The target was a helix-turn-helix protein from Curtobacterium.

Target sequence: MSASTGELAAVGIDVGAQKPAVARALVCIEARYRGRLTEPEIAAASGYSKRGLQEAFQRDLGIPPSAVVRLLRLHRARTMILANPYQPVGTAAAASGIPHFGRFSGYYRAQYGETPSDTAHAARARLPV

Starting nanobody, numbered sequentially along the chain: QVQLQESGGGLVQAGGSLRLSCTTSGFTFLNLPESWFRQAPGEEREFVGAIYWQNDRTDYADSVKGRFTISRDNAKNTFYLQMNSLKTEDTAVYYCARNMDVFGSSEGGVWGQGTQVTVSS

All structures and binding changes here were computed by a model, not measured.

The first trial put tyrosine in place of Pro33 in the nanobody's CDR1 and glutamine in place of Tyr52 in CDR2, and was predicted to weaken binding greatly. Both original residues rested against target Gln111, with Tyr52 also covering target Tyr112 and Gly113. The variant could not be placed reliably, perhaps because it crowded this patch or lost a broad aromatic face. The starting design remained the current lead.

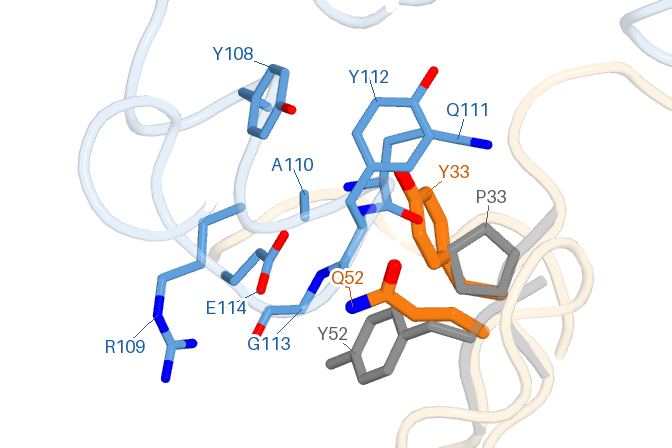
Tyrosine and glutamine in place of Pro33 and Tyr52, overlaid on the earlier pose near target Gln111 to Gly113, with old side chains gray, new ones orange and target residues blue. Dashes in these pictures mark polar contacts in a single prediction; the text follows the consensus of the predictions, so the two can differ.

Valine in place of Thr28 and proline in place of Asn31, both in CDR1, left predicted binding about the same and were not kept. Val28 only grazed the target. Pro31 lost asparagine's hydrogen bonds to the backbone of target Ala10 and Val11, but retained the packing against Val11 and a backbone bond to target Gln111. New contacts from binder Gln54 and Asn55 may have compensated.

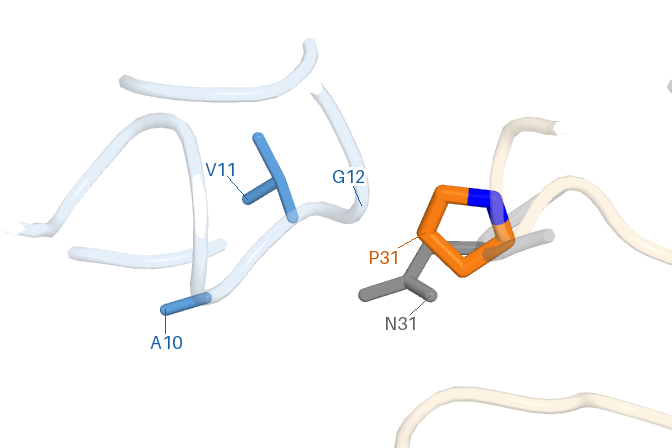
Proline in place of Asn31, beside target Ala10, Val11 and Gly12.

With methionine in place of Asn31 and asparagine in place of Leu32, the modelled interface deteriorated. Methionine could not offer asparagine's side-chain hydrogen bonds, while position 32 became polar where leucine had brushed the hydrophobic target residues Ile63 and Leu71. Either could have hurt, but no dependable pose emerged to show how.

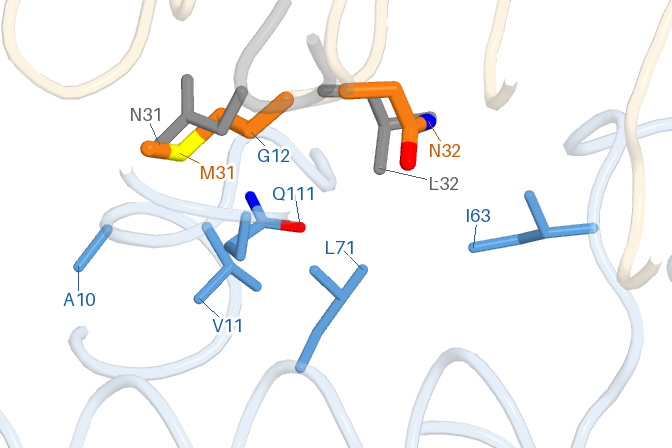
Methionine and asparagine in place of Asn31 and Leu32, near target Val11, Ile63 and Leu71.

Methionine in place of both Tyr52 and Gln54 made the nanobody far less likely to bind, by the model. Both CDR2 residues had leaned on target Tyr112. The variant's placement was uncertain, but a flexible chain may have been a poor replacement for the flat ring at 52.

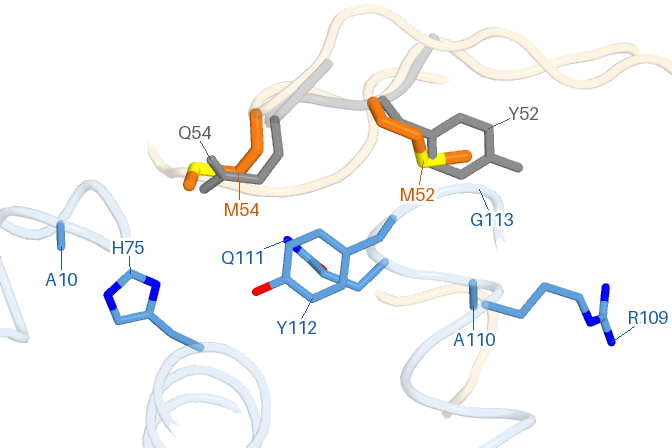
Methionine in place of Tyr52 and Gln54, near target Gln111 to Gly113.

Aspartate in place of Arg57 in CDR2, with serine in place of Gly108 in CDR3, was predicted to weaken binding. Arg57 had lain against target Gly113 and hydrogen-bonded to its backbone, whereas Gly108 had scarcely reached the target. The new contacts were unresolved, though a negative charge near target Glu114 was a plausible liability.

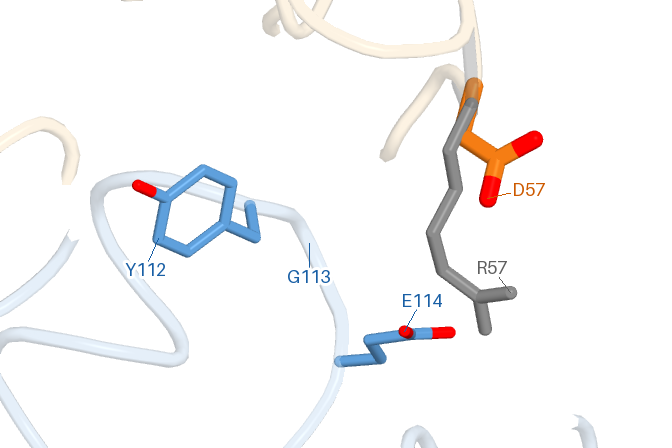
Aspartate in place of Arg57, beside target Tyr112, Gly113 and Glu114.

The next trial placed isoleucine in place of Tyr52 and proline in place of Arg57, and the modelled interface deteriorated sharply. Both side chains that had met target Gly113 were gone, and the model settled on no clear arrangement. Proline may also have distorted CDR2.

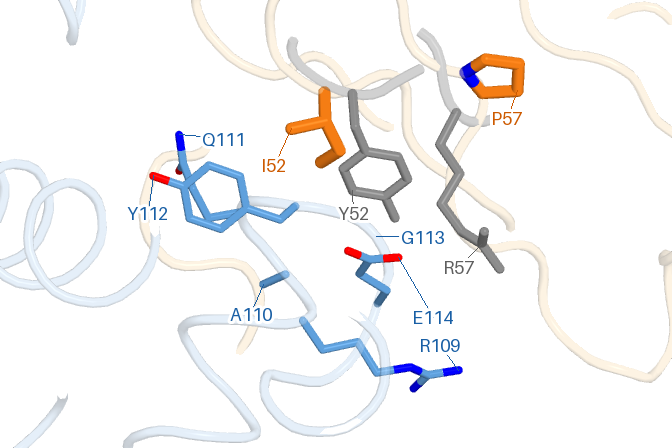
Isoleucine and proline in place of Tyr52 and Arg57, near target Gln111 to Glu114.

Valine in place of Phe29 in CDR1 and tyrosine in place of Phe103 in CDR3 were predicted to strengthen binding, and this design became the current lead. Val29 kept contact with target Ile13 and Ile63, gave up Gly12 and Leu71, and gained packing and a backbone hydrogen bond with Leu61. Binder Leu30 added a backbone bond to target Gly12, while Tyr103 only skimmed target Arg109. The smaller valine may have let CDR1 settle closer, although neither substitution was tested alone.

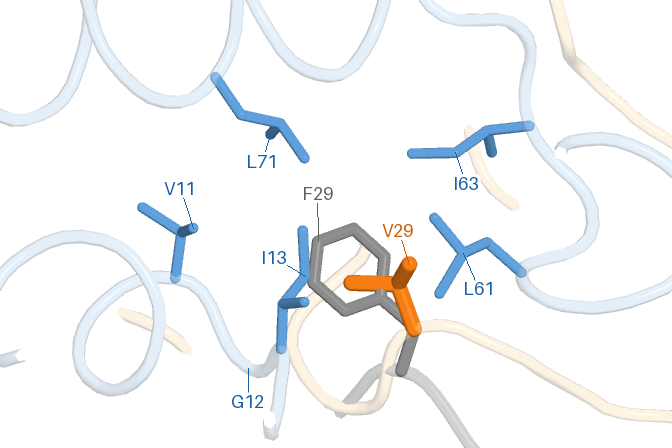
Valine in place of Phe29, among target Ile13, Leu61, Ile63 and Leu71.

With arginine in place of Leu30 and isoleucine in place of Gly108, the modelled interface improved, and both were carried forward. Position 30 kept its backbone bond, while Ile108 brought a hydrophobic side chain against target Ile63. Binder Met100 now met target Ala67 and Leu71, and binder Tyr103 pressed against target Arg109. This packing apparently outweighed the loss of binder Glu107's hydrogen bond to target Ser66 and salt bridge to Arg70.

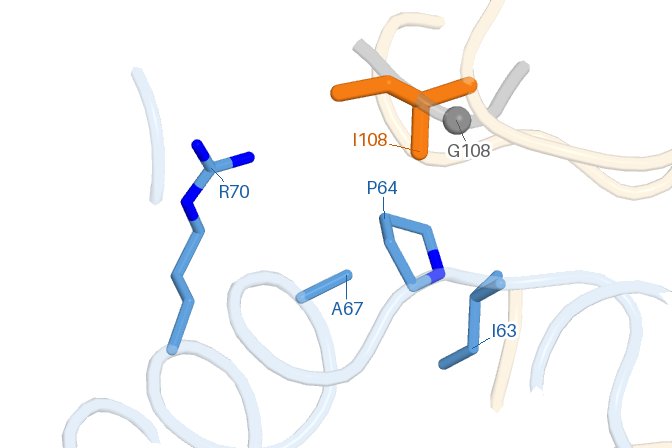
Isoleucine in place of Gly108, near target Ile63 and Pro64.

Alanine in place of Phe27 in CDR1, with leucine in place of Tyr52, greatly weakened predicted binding. Position 27 lost its contact with target Ala17. Leu52 met target Ala110 instead of spanning Gln111 to Gly113, and binder Asn55 lost its bond to the backbone of target Tyr112. Gains elsewhere, including a salt bridge from binder Asp101 to target Arg103, seemed insufficient to replace two aromatic rings.

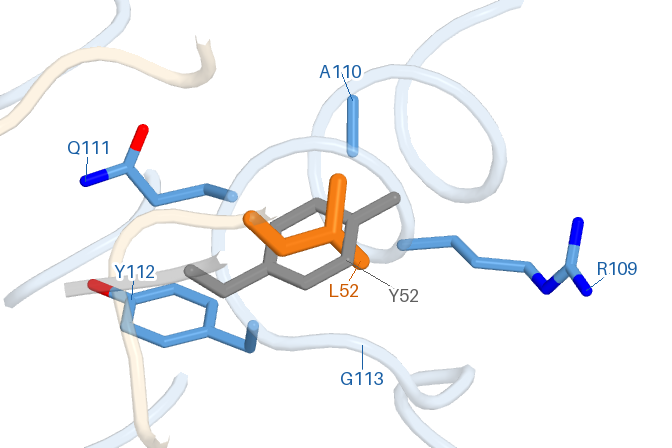
Leucine in place of Tyr52, beside target Ala110 to Gly113.

Asparagine in place of Pro33 and tryptophan in place of Val110 in CDR3 made binding much less likely, by the model. Pro33 had sat against target Gln111, and Val110 against target Gly62. With no trustworthy pose, a loosened CDR1 and crowding by tryptophan remained only possible explanations.

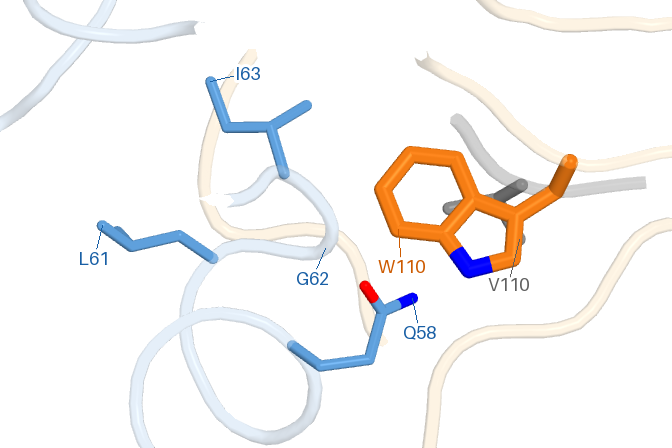
Tryptophan in place of Val110, near target Gln58 and Gly62.

When CDR2 carried phenylalanine in place of Gln54 and tyrosine in place of Asn55, the modelled interface deteriorated severely. Phe54 still touched target Tyr112, but position 55 traded its hydrogen bond to that residue's backbone for packing against target Arg78. Binder Met100 and Tyr103 also lost contacts, suggesting that the added bulk shifted the nanobody.

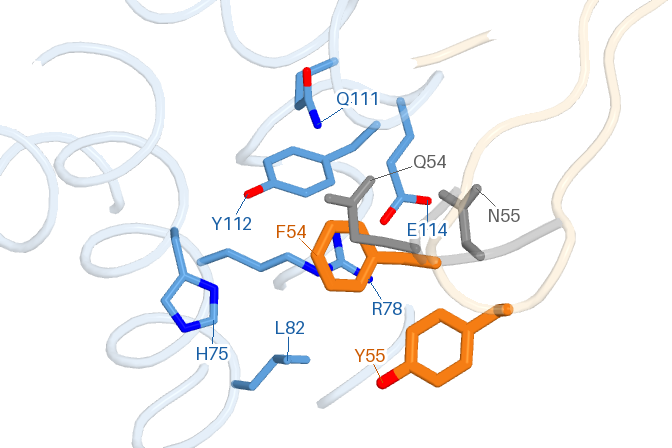
Phenylalanine and tyrosine in place of Gln54 and Asn55, near target Arg78 and Tyr112.

Glutamine in place of Asn31 and glycine in place of Tyr103 made little difference to predicted binding, so the current lead stood. Gln31, another amide, reproduced the contacts with target Ala10, Val11 and Gln111. Gly103 gave up the ring's packing against target Arg109 and Ala110, which therefore seemed dispensable.

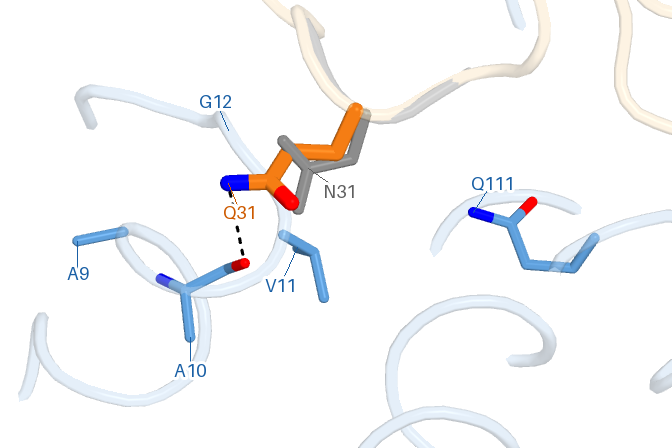
Glutamine in place of Asn31, beside target Ala10, Val11 and Gln111.

Alanine in place of Asn31 and phenylalanine in place of Tyr52 made the nanobody more likely to bind, by the model, and both joined the current lead. Ala31 exchanged the bond to target Ala10 for a backbone-to-backbone bond with Val11, keeping its other contacts. Phe52 covered target Gln111 to Gly113 as tyrosine had, suggesting that the ring mattered and the hydroxyl was unnecessary. Binder Leu32 moved from target Leu71 to Ile63, and binder Gly109 gained a backbone bond to target Gln58. Neither substitution could be credited alone.

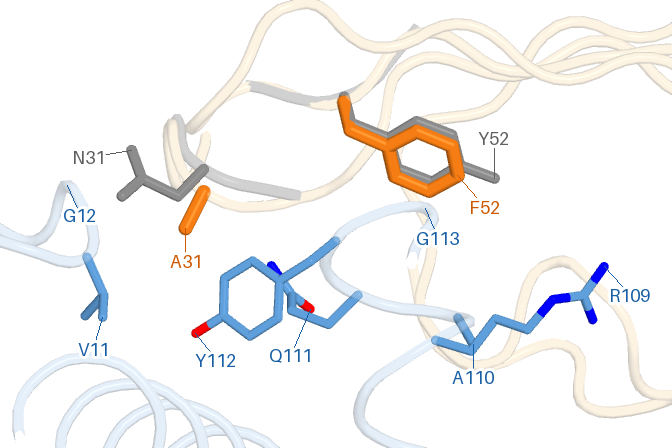
Alanine and phenylalanine in place of Asn31 and Tyr52, near target Val11 and Gln111 to Gly113.

In CDR3, isoleucine in place of Met100 and alanine in place of Val102 left predicted binding essentially unchanged and were not adopted. Ile100, also hydrophobic, preserved contact with target Ala67, Arg70 and Leu71. Position 102 swapped packing against target Ala110 for a backbone bond. Binder Asp101 lost its salt bridge to target Arg70, but gains and losses appeared to balance.

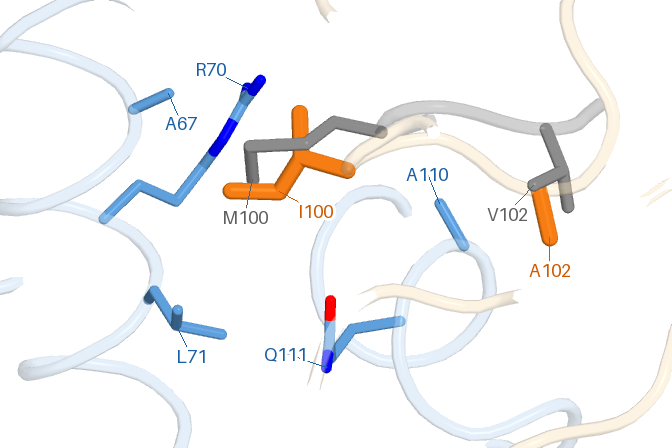
Isoleucine and alanine in place of Met100 and Val102, near target Ala67, Arg70, Leu71 and Ala110.

Methionine in place of Val29 and tyrosine in place of Asp101 were predicted to weaken binding substantially. Met29 met the same target residues as valine. Tyr101 replaced the salt bridge to target Arg70 with a hydrogen bond and touched target Tyr107, while binder Arg30, Val102 and Gly109 lost contacts. Since losing that bridge had been tolerated before, extra bulk at either position was the likelier cause.

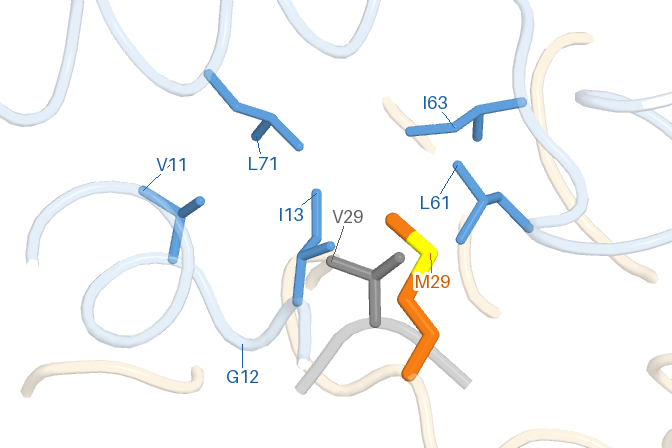
Methionine in place of Val29, among target Ile13, Leu61 and Ile63.

The best design carried Val29, Arg30, Ala31, Phe52, Tyr103 and Ile108. Its interface was modelled with confidence, and it was predicted to bind far better than the starting nanobody.

Final sequence: QVQLQESGGGLVQAGGSLRLSCTTSGFTVRALPESWFRQAPGEEREFVGAIFWQNDRTDYADSVKGRFTISRDNAKNTFYLQMNSLKTEDTAVYYCARNMDVYGSSEIGVWGQGTQVTVSS

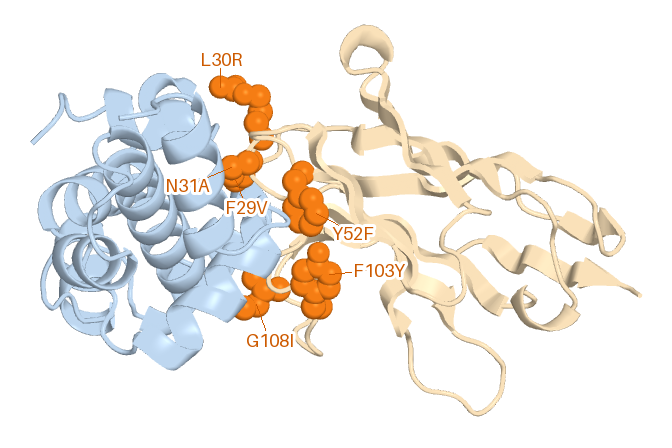
The final complex, with the target pale blue, the binder pale orange and the substituted side chains as orange spheres.

Overall, the predictions favored an aromatic ring at binder position 52 over target Gln111 to Gly113. Every nonaromatic replacement fared much worse, though each came with a second substitution. They also favored aliphatic side chains around the target's hydrophobic patch: valine at 29 against Ile13, Leu61 and Ile63, isoleucine at 108 against Ile63, and methionine or isoleucine at 100 against Ala67 and Leu71. Alanine sufficed at binder position 31, where the backbone supplied the hydrogen bonds, and the ring at 103 appeared optional. On the evidence of paired substitutions, the predictions favored keeping binder Pro33, Asn55 and Arg57, and avoiding bulky aromatics at 54, 55, 101 and 110.